Designing a minibinder for a DUF4364 family protein

How can a small protein cover exposed hydrocarbon side chains while satisfying the polar groups around them? This site on a DUF4364 family protein from Oscillospiraceae is mostly helical, and it mixes leucine, valine and alanine with serine, threonine, glutamine and charged residues. Every structure and change in binding described here is computed, not measured.

Target sequence: MENSAFIHGTEPGGLTTTTEIKVLLCHLCGQHPTGVPQKLLVDSLTVEGIANYFELTSAIGALIDGGQLRVQGDLLLLGQGARDSAELLAAQVPLSVREKAEELLGRQMELLRRQSETDVRILKVSDGYVVRCSVLDIGTDLFAVSIFAPTKAQAQRIRDNFLQDPQRLYQYNLFLLTGDDFAD

Starting binder, 69 residues: RVIFIDPNGREHDLQLPDLDLSRPADRRRAVIHVALLLSGEPITPEEALERSEVTRQPDGSYVITLRPR

At the start, the binder's first helix sets His33 against target Asp84, Ser85 and Leu88, Leu37 against target Val23 and Leu89, and Leu38 against target Thr19. A binder loop, from Leu14 to Leu19, lies along target Leu88, Leu89, Ala91 and Gln92. Each design makes replacements in the baseline, meaning the best binder so far, and is compared with it.

1. If we make L16Y+L19V, do we lose affinity? Yes, predicted affinity falls sharply. In the baseline, loop residues Leu16 and Leu19 rest on target Leu89 and Leu88, respectively. The new design cannot be placed reliably on the target. A bulky, more polar tyrosine or a shorter valine may spoil this leucine pairing, but their effects cannot be separated. Both leucines stay.

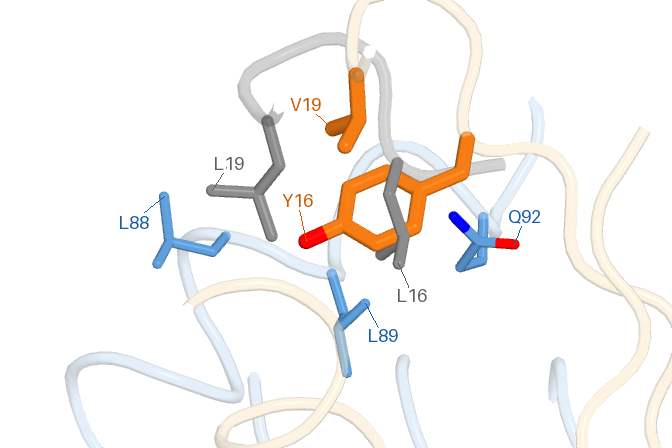
L16Y+L19V, with old side chains in gray, new ones in orange, and target Leu88, Leu89 and Gln92 in blue. Here and below, any dashes link polar atoms that lie close in one sampled model; only those that persist from model to model count as bonds in the text.

2. Is E41D harmful or helpful to the complex? Neither; it is predicted to be roughly neutral. Binder Glu41, in a loop, only grazes target Gly66, as does the shorter Asp41. Shortening an acid at the rim probably has little to disturb, and the baseline stands.

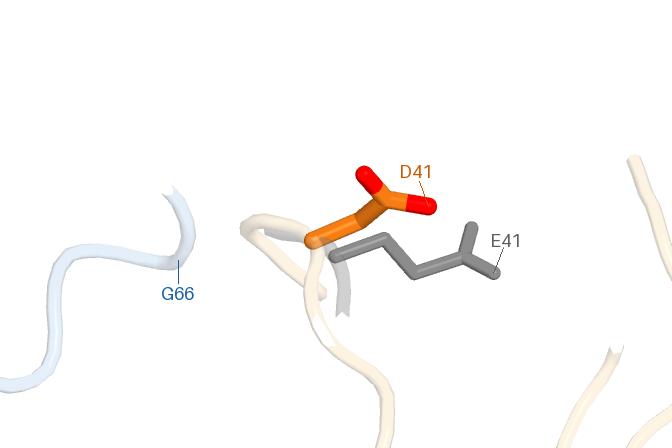
E41D beside target Gly66.

3. Compared with the baseline, does L14V+H33F improve binding? No, predicted binding declines steeply. Binder Leu14 lies against target Leu89 and Gln92, while His33 adds a hydrogen bond with target Ser85 to its packing. Valine has less reach, and a phenylalanine ring cannot make that bond. Either could matter, but the model finds no dependable arrangement to inspect. Neither replacement is kept.

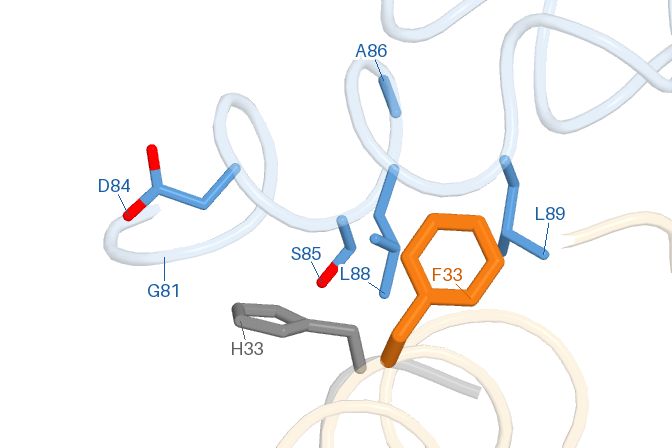
H33F, overlaid on the earlier pose, near target Asp84, Ser85 and Leu88.

4. If the L36F design were made, would it lose its grip on the target? No, its grip is expected to tighten. In the binder's helix, Leu36 makes a backbone hydrogen bond to target Gln68. Phe36 keeps it and lays its ring against target Gln68, Gly81 and Ala82, while binder Leu37 also gains contact with Gln68. The ring appears to use surface that leucine leaves uncovered. This becomes the baseline.

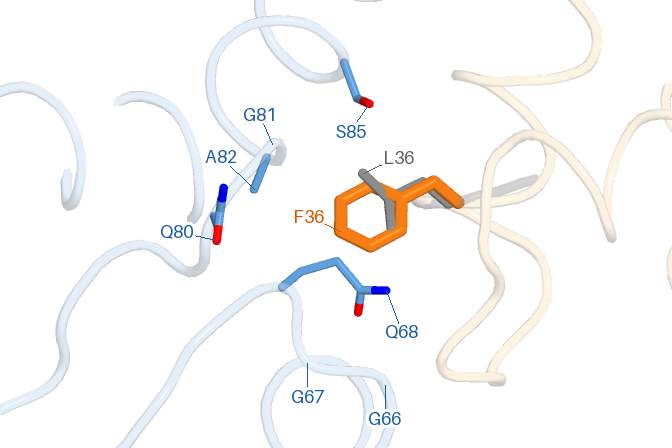
L36F with target Gln68, Gly81, Ala82 and their neighbors.

5. What happens to binding if we go with L37N+P42T? It is predicted to get much weaker. Binder Leu37 nestles among target Val23, Gln68, Ser85 and Leu89, and loop residue Pro42 meets target Gly66. No trustworthy complex emerges after the replacements. Burying a polar amide beside valine and leucine is a plausible cost, although losing the rigid proline may contribute. The baseline stays.

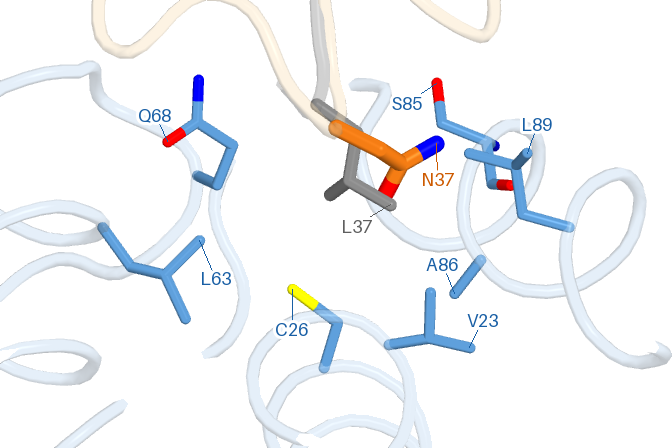
L37N, overlaid on the earlier pose, among target Val23, Gln68, Ser85 and Leu89.

6. If we make F36N, do we lose affinity? No, computed affinity is roughly kept. Binder Asn36 retains the backbone bond to target Gln68 and trades the ring's packing for a hydrogen bond to target Ser85. Binder Leu16 also loses contact with target Leu89. The new bond may compensate, suggesting that position 36 can contribute through either packing or polar contact. Phe36 is carried forward.

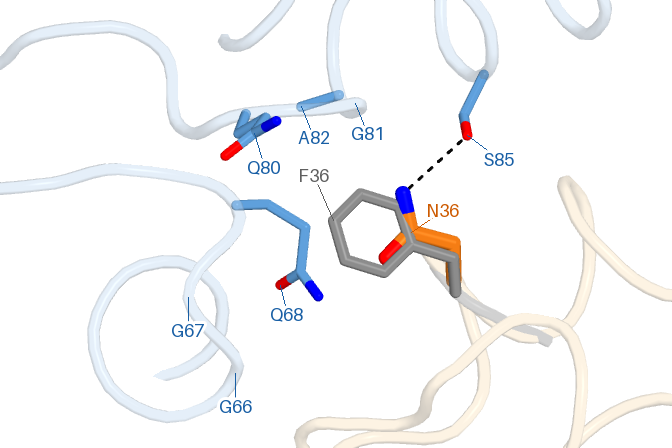
F36N with target Gln68, Gly81, Ala82 and Ser85.

7. Is L19I+R29L harmful or helpful? Neither, according to the prediction. Binder Ile19 sits on target Leu88 as Leu19 does. In the binder's helix, Leu29 packs against that same leucine, which Arg29 only brushes, and binder Leu16 joins in. More hydrocarbon around this residue brings no evident benefit, so the baseline is unchanged.

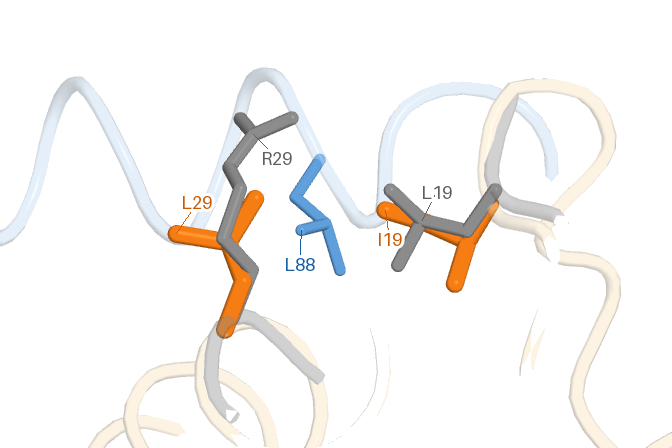
L19I+R29L around target Leu88.

8. Does the E41K version bind better than the baseline? No, predicted binding is on a par. Binder Glu41 skims target Gly66 and Gln68, and Lys41 skims only Gly66, while binder Leu37 loses contact with target Ser85. Tolerance of a reversed charge argues against an important electrostatic role here. Glu41 stays.

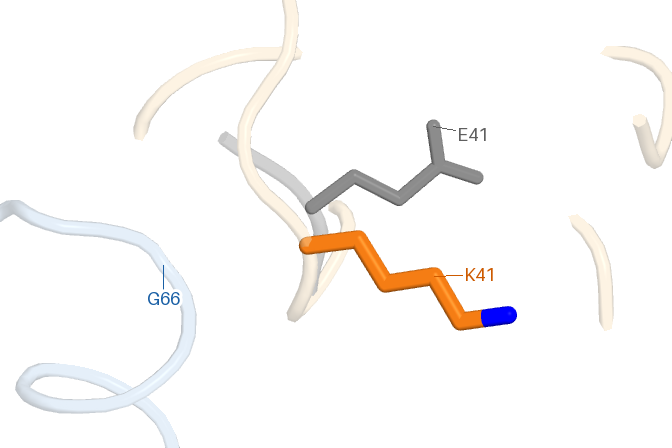
E41K beside target Gly66.

9. Would the R29S design lose its grip? No, its modelled grip stays about the same. Both Arg29 and the much smaller Ser29 make only glancing contact with target Leu88. Together with design 7, this suggests that the interface asks little of binder position 29. The replacement is not adopted.

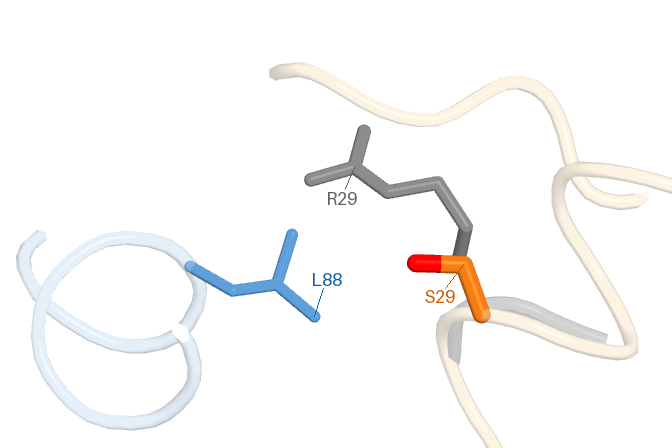
R29S beside target Leu88.

10. What happens to binding with V34L? It gets weaker in the prediction. Binder Val34 hardly reaches target Leu89, whereas Leu34 presses against it. However, binder Leu37, a helical turn away, loses its contacts with target Val23, Gln68 and Ser85. The larger side chain may gain its own contact by unseating a more useful neighbor. Val34 stays.

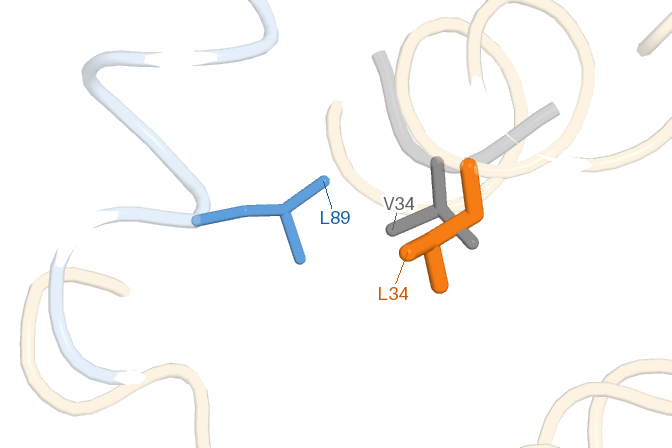
V34L beside target Leu89.

11. If we make L14I+L38F, do we lose affinity? No, we gain a great deal of predicted affinity. Binder Leu38 contacts target Thr19, but Phe38 spans Thr19, Lys22, Val23 and Leu89. Ile14 gives up leucine's packing and merely brushes target Thr19, Leu89 and Gln92. Nearby, binder His12 trades its hydrogen bond to target Thr19 for packing, Asp13 gains a backbone bond to target Gln92, and Gln15 reaches target Ala91. A broad ring covering nonpolar surface is an attractive explanation, but neither replacement is tested alone. Both enter the baseline.

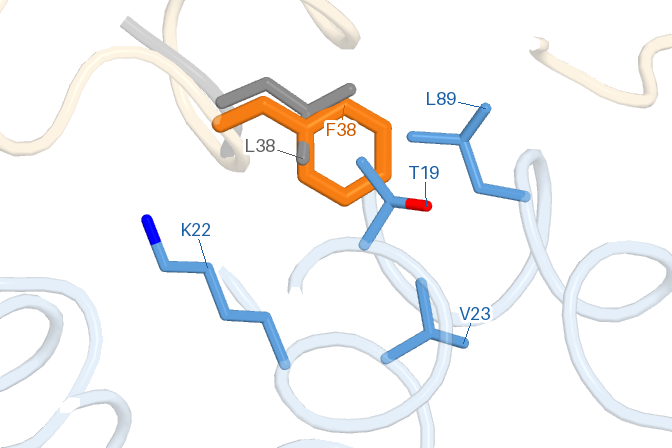
L38F with target Thr19, Lys22, Val23 and Leu89.

12. Is Q15E+E41S harmful or helpful to the complex? It is predicted to be very harmful. Binder Glu15 keeps glutamine's contact with target Ala91 and backbone bond to target Gln92, but no longer packs against Gln92. Ser41, like Glu41, stays at the fringe, and binder Ile14 gains contact with target Thr19. These small shifts do not explain so large a loss, though the new charge at position 15 may be unfavorable. The baseline holds.

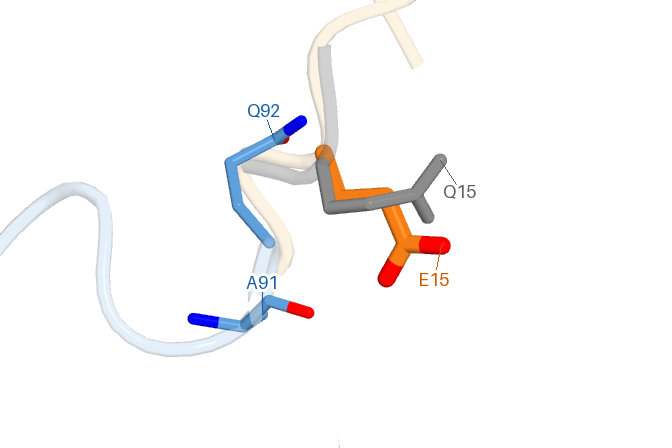
Q15E with target Ala91 and Gln92.

13. Against the baseline, does Q15T+G40Y improve binding? No, computed binding declines. Binder Thr15 also loses packing against target Gln92 while keeping the backbone bond. Loop residue Gly40 lightly touches target Lys22, Ala62, Asp65 and Gly66, whereas Tyr40 grazes only Asp65. That loop may need glycine's flexibility, but threonine could share the blame. Neither is kept.

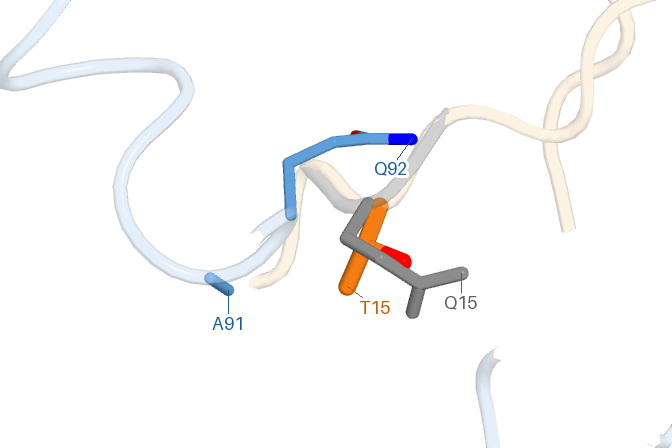
Q15T, with the old binder overlaid on the new pose, near target Ala91 and Gln92.

14. If we made L16I, would the grip loosen? No, it is expected to stay about the same. Leucine and isoleucine at this binder position both lie against target Leu88 and Leu89, so the patch seems to accept either branching pattern. Leu16 remains.

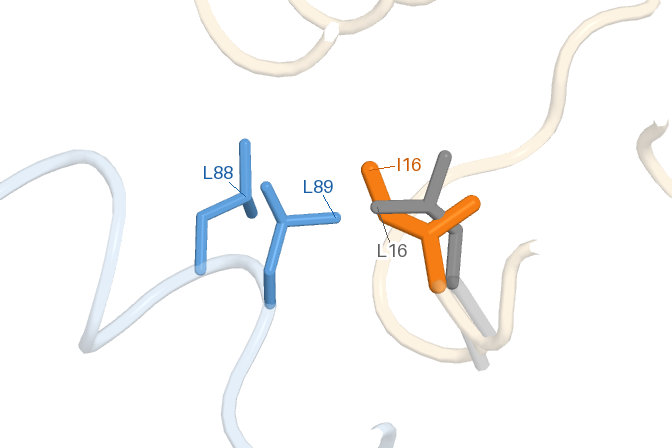
L16I with target Leu88 and Leu89.

15. What happens to binding if we go with D13S? Predicted binding weakens. In the binder's second strand, Ser13 makes the same backbone bond to target Gln92 as Asp13, and binder Ile14 gains contact with target Thr19. The contacts do not account for the decline. Asp13 stays.

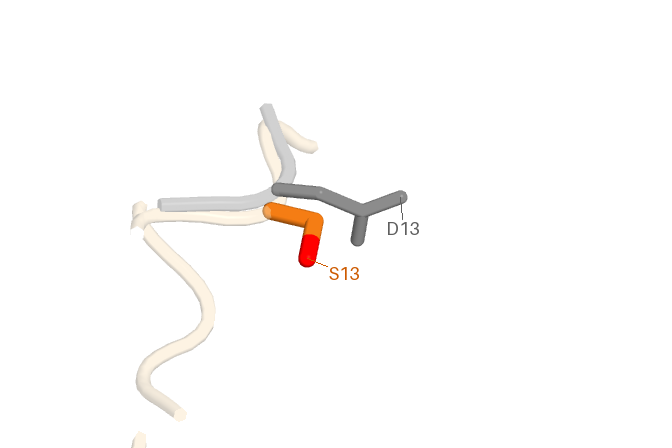
D13S, with no target residue close enough to be drawn.

16. If we make Q15L+P42E, do we lose affinity? No, predicted affinity is about level. Binder Glu42 meets target Gly66 as proline does. Leu15 keeps the contact with target Ala91 and the backbone bond to target Gln92, but loses packing against Gln92. Glu15 and Thr15 lose the same packing, so that alone is unlikely to explain designs 12 and 13. The baseline is retained.

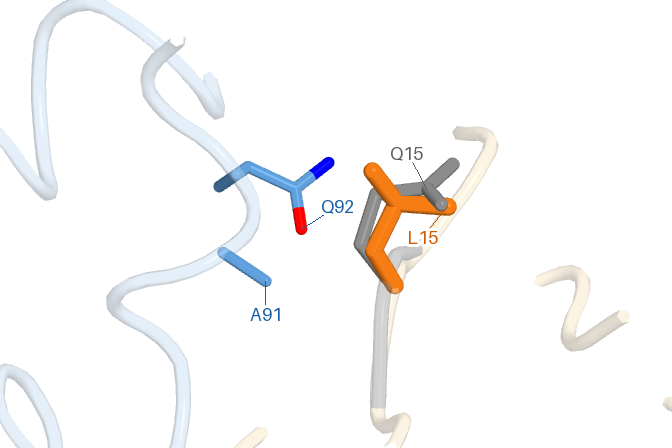
Q15L with target Ala91 and Gln92.

17. Is F38Q+E41Q harmful or helpful? Very harmful, by prediction. The broad packing of binder Phe38 shrinks to a faint touch between Gln38 and target Lys22, and position 41 goes from marginal contact to none that persists. The binder shifts, with His12 leaving target Thr19 and Leu37 leaving target Gln68. Since position 41 tolerates other single replacements, losing the ring is the likelier cause, though it is not isolated. Neither replacement is kept.

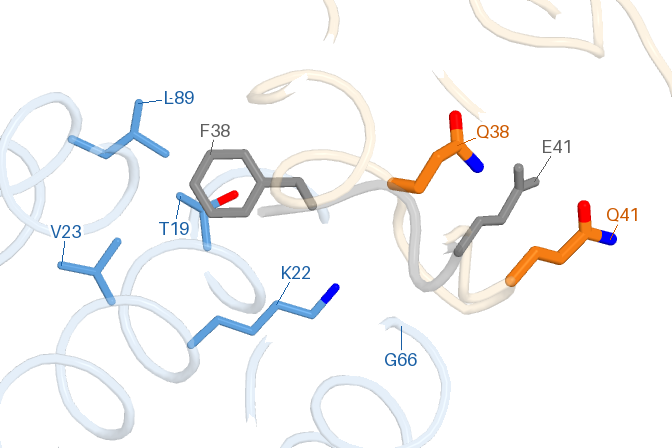
F38Q+E41Q with target Thr19, Lys22, Val23, Gly66 and Leu89.

The best overall is design 11, which carries L14I+L36F+L38F. It is predicted to bind far better than the start, with a confidently modelled interface.

Final sequence: RVIFIDPNGREHDIQLPDLDLSRPADRRRAVIHVAFLFSGEPITPEEALERSEVTRQPDGSYVITLRPR

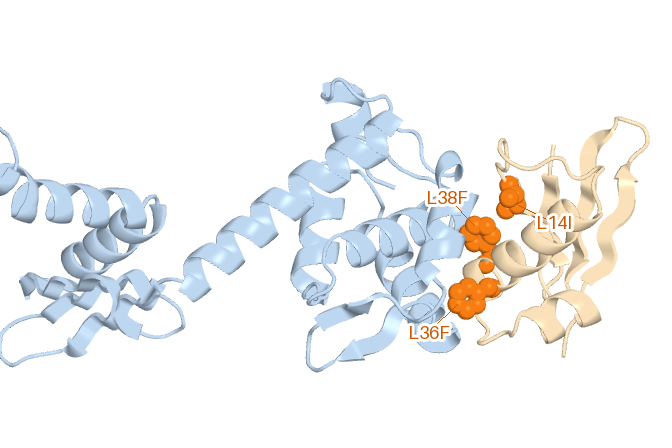
The final complex, with the target in pale blue, the binder in pale orange, and side chains that differ from the start as orange spheres.

The predictions favor a binder helix with a hydrophobic center: Leu37 and an aromatic ring at position 38 cover target Val23 and Leu89, with the ring extending to target Thr19 and Lys22. Beside them, compact valine suits binder position 34, and His33 supplies packing and a hydrogen bond to target Ser85. Position 36 does well with either phenylalanine for packing or asparagine for hydrogen bonding. In the binder loop, leucine or isoleucine at 16 and 19 covers the target's Leu88 and Leu89 patch, while Asp13 and Gln15 make backbone bonds to target Gln92. Binder positions 29 and 41 appear permissive.

The predictions argue against leucine at binder position 34 and serine at 13. With less certainty, because the evidence comes from paired replacements, they also disfavor polar amides at 37 or 38, phenylalanine at 33, valine at 14 or 19, tyrosine at 16 or 40, and glutamate or threonine at 15.